# A helical minibinder against a DUF4442 protein

A tryptophan sat on a loop between two helices of the target, a DUF4442 domain-containing protein. Around it lay leucines, further aromatic rings and a few basic side chains, and across this surface lay a three-helix binder of 63 residues.

The target sequence: MSTPLLSLYHRLQRWPAGTWLFSRAVCFKAPYFASIAPRITRLEHGRCEGTLADRRRVRNHIGTVHAIAMCNLAELTAGLMVDASLPKGMRWIPKGMQVQYLAKARGTLQAVALPAQPIVAAAEGYALPVTVSVRDRAGTEVFSAVIDMWMSPAK

The starting binder: SRDEELLEKAREAARRVTGRDEAFDGDIQRFVNVVRRTLEANPDPEKQEDFVEAFIELAEFLQ

Folding the sequences together gives this model.
């Protein structure tokens, strides 16, 4: 089932500038995410992909991409994945995140956010773990996260 | 003109996205410029309208 957010993303993505427009607009709504200048390159039911460019403002003191910039990207892609997949009458909040720093991160990074179990409508709240894997251009996983979402009926 | 109407709609959507209303706001102008270039590269009026409407609807959704 397509959500309004997913439908809007797909209409815009037909155009080269559409993913830029989508990504910038989201950053104005949620301005903390703007600090990494993210680009949302894929949005589907149960999947979000986003990129982070390796720029000076996202680097740590040793010249690799800062771990917290990758946390930022993980939270953004997970939240958008859930929003794009959200059944009518449900809402979500993040309850926690566990991360692993797996390798030094250089160059453009790509995050993939996926649910660990089906996203369903339910009469009571339930936990939904969301996994995020971040890879460099060589395909090496440099970071992983599990974000614990709390899904509940909207009031 | 029709092109001017589409760009004015895009400007209103950009005002909603940014929460700003200034005529020369740099971020509003960036959004409008990107829309203008996209429309100029793709002359099909039906597709142009759908692109601008999708941006308007996104701006409304994010409110």
């Amino acid at each position: 089932m397509s959500t309004p957010l997913l439908s809007l993303y797909h209409r815009l993505q037909r155009w080269p500038a559409g993913t830029w427009l989508f990504s910038r607009a989201v950053c104005f709504k949620a301005p903390y995410f703007a600090s990494i200048a993210p680009r949302i390159t894929r949005l589907e039911h149960g999947r979000c992909e986003g990129t982070l460019a390796d720029r000076r403002r996202v680097r740590n003191h040793i010249g690799t991409v800062h771990a917290i910039a990758m946390c930022n990207l993980a939270e953004l892609t997970a939240g958008l994945m859930v929003d794009a997949s959200l059944p009518k009458g449900m809402r979500w909040i993040p309850k926690g995140m566990q991360v692993q720093y797996l390798a030094k991160a250089r160059g453009t990074l790509q995050a993939v956010a996926l649910p660990a179990q089906p996203i369903v409508a339910a009469a009571e709240g339930y936990a939904l773990p969301v996994t995020v894997s971040v890879r460099d251009r060589a395909g090496t996983e440099v970071f992983s996260a599990v974000i614990d979402m709390w899904m509940s009926p909207a009031k | 003109s029709r092109d001017e109407e589409l760009l004015e709609k895009a400007r209103e959507a950009a005002r909603r996205v940014t929460g700003r209303d200034e005529a020369f706001d740099g971020d509003i102008q960036r959004f409008v410029n990107v829309v203008r270039r996209t429309l100029e590269a793709n002359p099909d009026p039906e597709k142009q309208e759908d692109f601008v409407e999708a941006f308007i609807e996104l701006a409304e959704f994010l409110q």

Every structure and binding effect here came from computation, with nothing measured. Each trial introduced mutations into the incumbent, the best binder up to that point, and was judged against it.

## The target's W15 loop and the end of the binder's third helix

In trial 1, the binder with T38W and L62E was predicted to underperform the incumbent badly. T38, on helix 2, had rested against the target's W15, and L62, at the end of helix 3, against its A25 and K29. The variant could not be placed reliably. A bulky ring may have crowded the loop, or a carboxylate may have suited the nonpolar contact poorly.

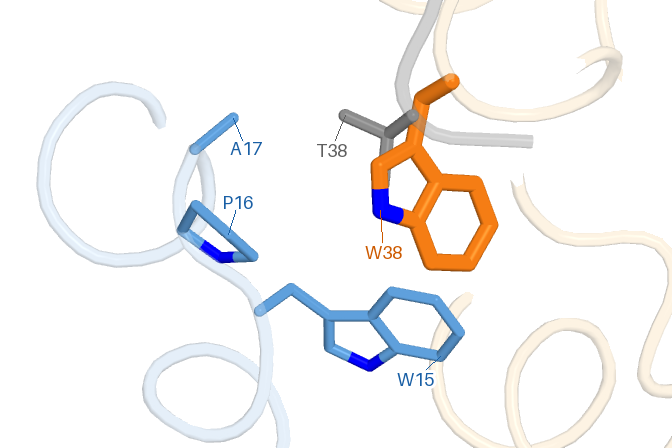
T38W is laid onto the earlier design's pose beside the target's W15, P16 and A17, with the old side chain gray, the new one orange and target residues blue. Each close-up shows one of several predicted models, with close polar atoms joined by dashes; the discussion ignores those that don't recur across predictions.

In trial 2, the F61R and L62M variant was expected to bind far less tightly. F61 had covered the target's P4, L5 and L8, and no dependable complex emerged afterward. Putting a charge on that greasy patch seemed the likelier problem, though the methionine was not tested separately.

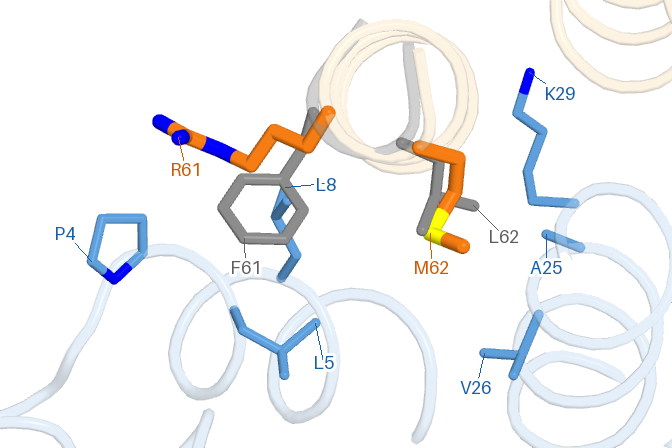
F61R and L62M are shown with the target's P4, L5, L8, A25, V26 and K29.

In trial 3, after F55L and L62F, modelled binding moved upward. Position 55, on helix 3, shifted from the target's L21 to its L12. The new ring at 62 kept K29, gave up A25 and the backbone hydrogen bond, and reached the target's L5, V26 and L80. That wider hydrophobic reach may have helped, but the credit belonged to the pair. This variant became the incumbent.

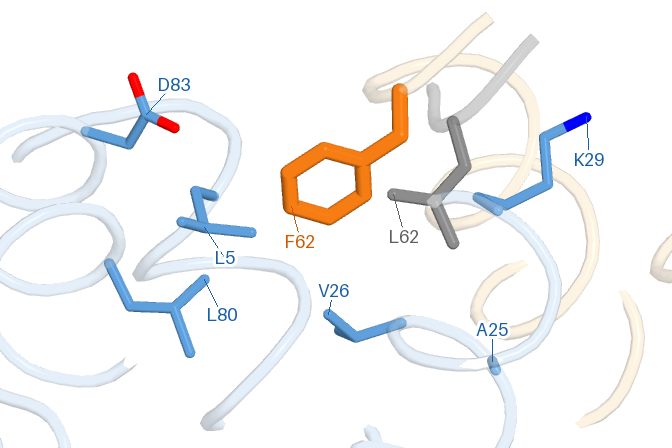
L62F is shown among the target's L5, A25, V26, K29, L80 and D83.

## The middle of the interface

In trial 4, with D27E, L55Q, E57Q and L58Y, the binder appeared in the model to bind much less tightly. No trustworthy pose remained. D27 had touched the target's F28, L55 its L12, and L58 its L8, F22 and A25, while E57 had formed a salt bridge with its R11. Adding polar groups to hydrophobic contacts and neutralizing that acid could each have been costly.

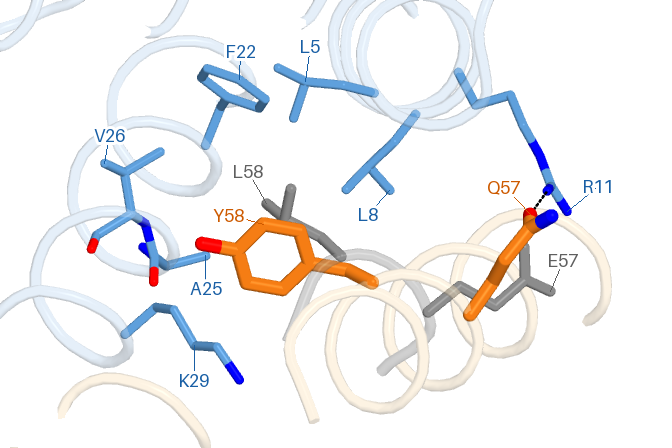
L58Y and E57Q are shown with the target's L5, L8, R11, F22, A25, V26 and K29.

For trial 5, V34Y with V35F, the computed verdict was strongly unfavorable. Both helix 2 valines had met the target's L21, and V34 also its W20. The variant found no convincing placement, perhaps because aromatic rings needed more room than this close packing allowed.

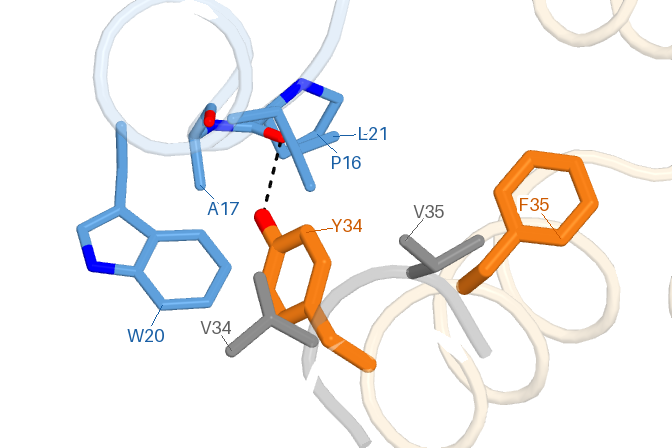
V34Y and V35F are shown beside the target's P16, A17, W20 and L21.

Trial 6 paired F31Y with A59F, and the predicted call was worse. On helix 2, the tyrosine kept the target's L21 and F28 but lost its R24. On helix 3, F59 traded the target's K29 for A25 and F28, while the binder's F62 slipped off L5. An awkwardly placed hydroxyl or an oversized ring at 59 could have been responsible.

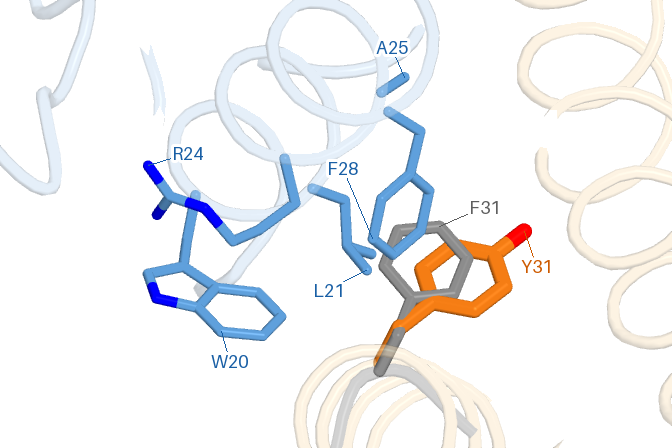
F31Y is shown with the target's W20, L21, R24, A25 and F28.

## Around the target's W15, W20 and F28

In trial 7, the binder with L39G and Q48F was predicted to fall far short of the incumbent. L39 had made no lasting contact and Q48 had only grazed the target's W15, so lost contacts hardly explained why the pose became unreliable. Glycine might have destabilized helix 2.

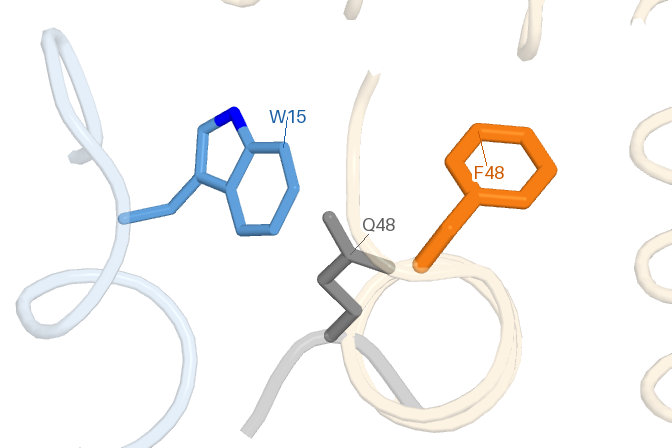
Q48F is shown next to the target's W15.

In trial 8, the R30I and N42V variant was expected to bind about as tightly as the incumbent, which stayed. Position 30, on helix 2, still met the target's W20, and position 42, in a loop, still met its W15. Making these contacts more hydrophobic brought no evident gain.

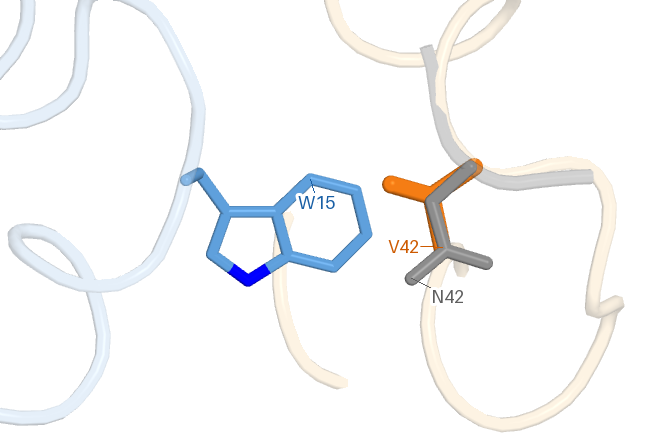
N42V is shown next to the target's W15.

In trial 9, after I28K and L55M, modelled binding moved downward. The binder's position 28, on helix 2, still touched the target's F28, and position 55 its L12. However, the binder's D27 came away from F28 and its A59 from K29. Longer, more flexible side chains may have held the surfaces together less snugly.

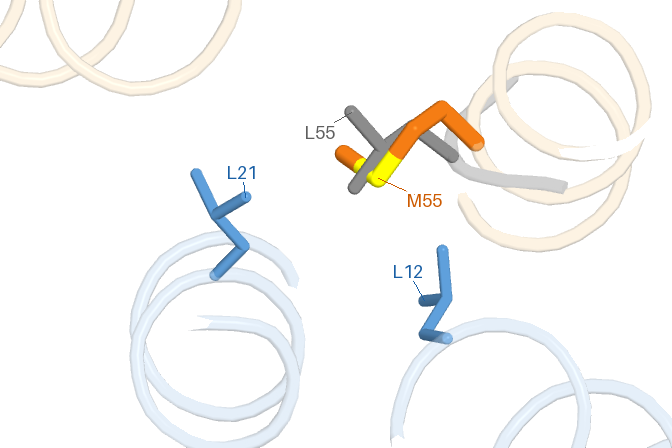
L55M is shown with the target's L12 and L21.

## Along the third helix

In trial 10, with A59M and F61L, the binder appeared in the model to bind more tightly. M59 moved from the target's K29 to its A25, and L61 kept P4 and L5 while leaving D83. On helix 1, the binder's A14 and V17 gained contact with the target's F28. Similar helix 1 contacts had appeared in trial 6, so they did not guarantee improvement. The two aliphatic side chains perhaps fitted better together, and both were carried forward.

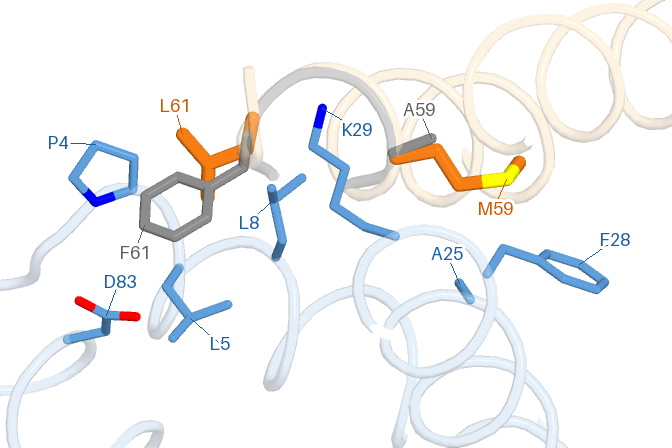
F61L and A59M are shown with the target's P4, L5, L8, A25, F28, K29 and D83.

For trial 11, L55F with F62W, the computed verdict was strongly unfavorable. F55 kept the target's L21 but exchanged L12 for A25. W62 retained the backbone hydrogen bond to K29 that F62 made in the incumbent, and added L5, V26 and L80. The contacts did not explain so large a drop, although the added bulk might have strained the fit.

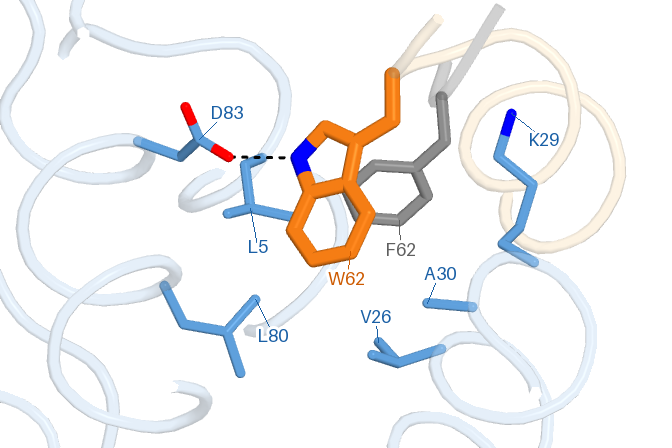
F62W is shown among the target's L5, V26, K29, A30, L80 and D83.

Trial 12 combined D3L, R30E, L39A and E57D, and the predicted call was better. L3, on helix 1, stayed clear of the target, and A39 only brushed its W15. E30 settled against the target's W20, which R30 had by then scarcely reached, and D57 kept both L8 and the salt bridge to R11. The binder's F62 also gained L5 and A25. Extra negative charge at 30 may have suited this basic site, but no mutation was isolated. All four entered the new incumbent.

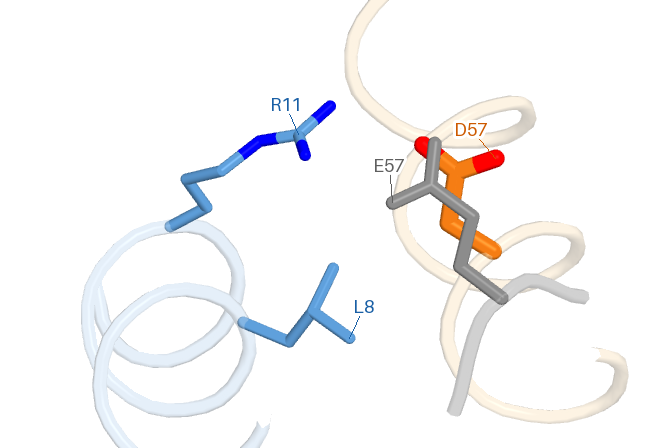
E57D is shown with the target's L8 and R11.

In trial 13, the binder with A39I, A54M, L55A and D57P was predicted to trail the incumbent by a wide margin. No reliable complex formed. A54 had sat close against the target's R11 and L12, where methionine may not have fitted. Alanine at 55 offered less to L12 and L21, and proline at 57 removed the acid while probably distorting helix 3.

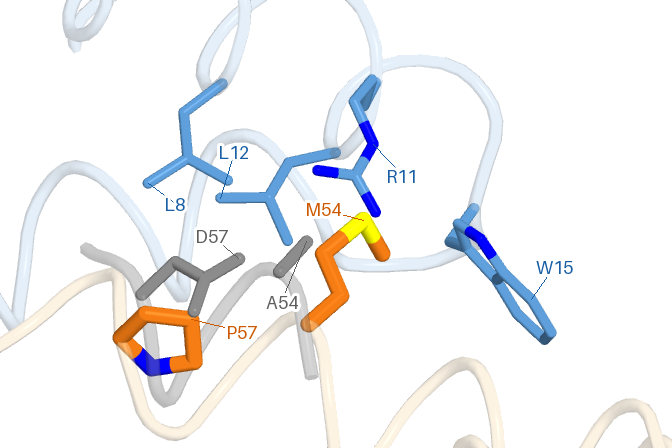
A54M and D57P are shown with the target's L8, R11, L12 and W15.

In trial 14, the D50A and F62I variant was expected to bind about as tightly as the incumbent, and was not adopted. D50, on helix 3, had been only marginally in touch with the target's R11, as was the alanine. I62 kept A25 and K29 but lost L5 and V26, and the binder's Q63 took over the backbone hydrogen bond to K29. An aromatic ring at 62 therefore seemed dispensable in this setting.

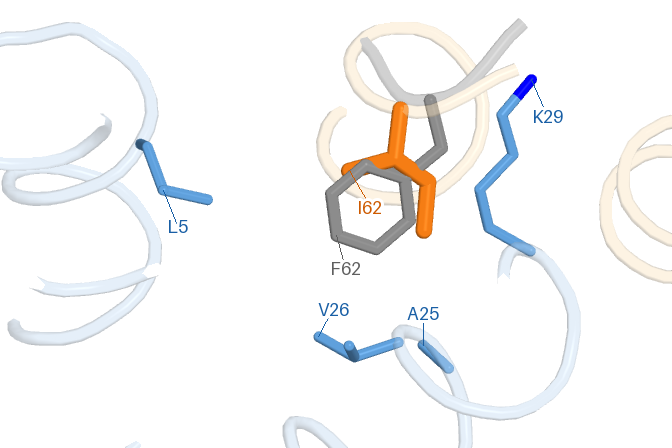
F62I is shown with the target's L5, A25, V26 and K29.

In trial 15, after T18A, T38M, A54P and F62K, modelled binding moved sharply downward. A18, on helix 1, all but left the target's F28, M38 slid from W15 to P16 and A17, and K62 held no stable contact. P54 still met R11 and L12, but the binder's N42 and K47 lost W15 and its F51 lost L12. New backbone hydrogen bonds to K29 evidently did not make up for the disrupted packing.

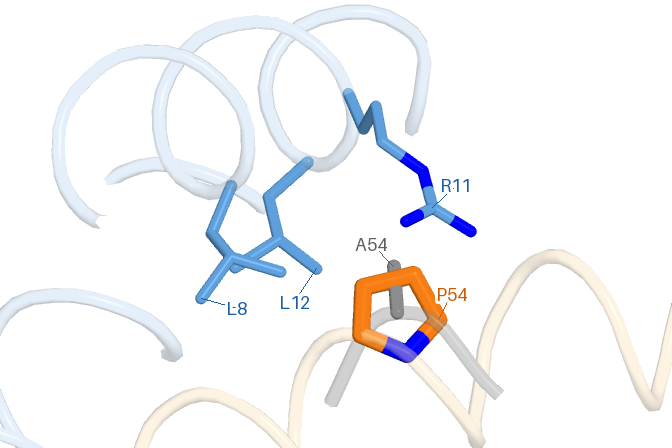
A54P is shown with the target's L8, R11 and L12.

## The face opposite the target's second helix

In trial 16, with E30K and L58R, the binder appeared in the model to bind far less tightly. Its pose became uncertain. E30 had lain on the target's W20, and L58 among its L8, F22 and A25. Since earlier incumbents had tolerated a positive charge at 30, arginine in the hydrophobic seat at 58 was the stronger suspect.

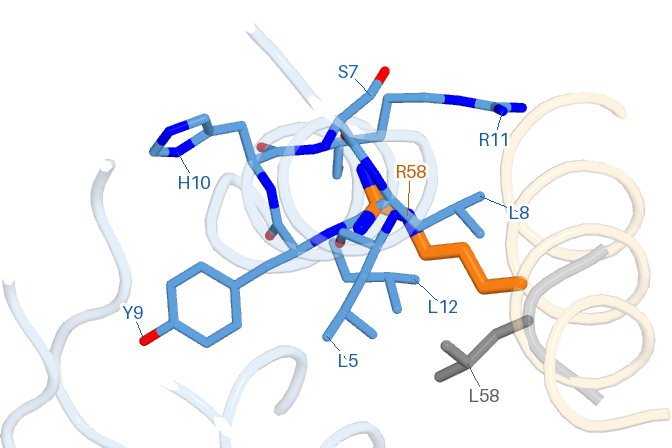
L58R is laid onto the earlier design's pose near the target's L5, L8, Y9, R11 and L12.

For trial 17, F24P with F31P, the computed verdict was unfavorable. The binder's position 24 lost the target's P31. Its position 31 kept the target's F28 and gained W20, but lost L21 and R24. The prolines removed broad aromatic surfaces and may also have disturbed helix 2.

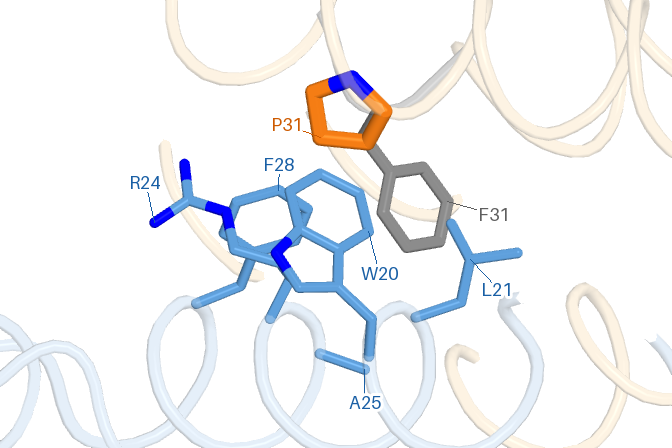
F31P is shown with the target's W20, L21, R24, A25 and F28.

Trial 18 combined E30D, F31W, L55R and F62R, and the predicted call was far worse. The model gave no credible placement. Arginines replaced side chains that had covered the target's L12 and L21, and its L5, A25 and V26, plausibly at a high desolvation cost. The shorter acid by W20 and the larger ring by F28 could not be judged separately.

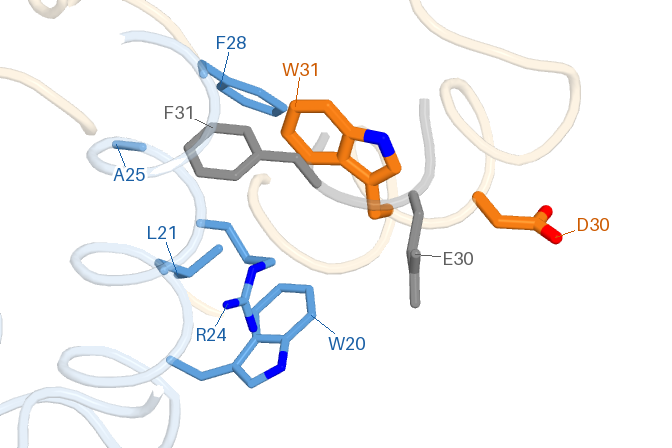
F31W and E30D are laid onto the earlier design's pose beside the target's W20, L21, R24, A25 and F28.

## What the site asked for

The best design came from trial 12. It carried D3L, R30E, L39A, F55L, E57D, A59M, F61L and L62F, had a confidently modelled interface, and was predicted to bind far better than the start.

Its sequence: SRLEELLEKAREAARRVTGRDEAFDGDIQEFVNVVRRTAEANPDPEKQEDFVEALIDLMELFQ

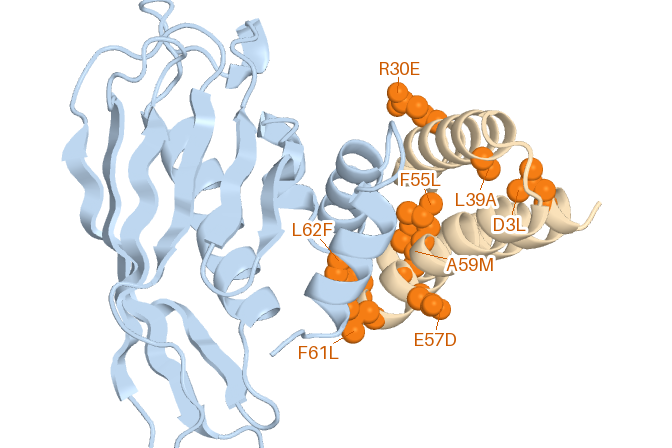
The final complex is shown with the target pale blue, the binder pale orange and the side chains that differ from the start as orange spheres.

The predictions favored a hydrophobic face of well-matched size, although mutations always came in groups and individual preferences remained inferences. On helix 3, that meant F51 and L55 over the target's L12 and L21, a small A54, and L58 against its L8, F22 and A25. It continued with M59 by the target's A25 and F28, L61 on its P4 and L5, and phenylalanine or perhaps isoleucine at 62. An acid at 57 paired with the target's R11.

On helix 2, the predictions favored F31 against the target's L21, R24 and F28, compact valines at 34 and 35, and T38 beside its W15. The binder's A14, V17, T18 and I28 surrounded the target's F28, while positions 30, 42 and 50 seemed more forgiving. The combinations to avoid were those that put charge at 55, 58, 61 or 62, bulky side chains at 34, 35, 38 or 54, or proline or glycine into the binding helices.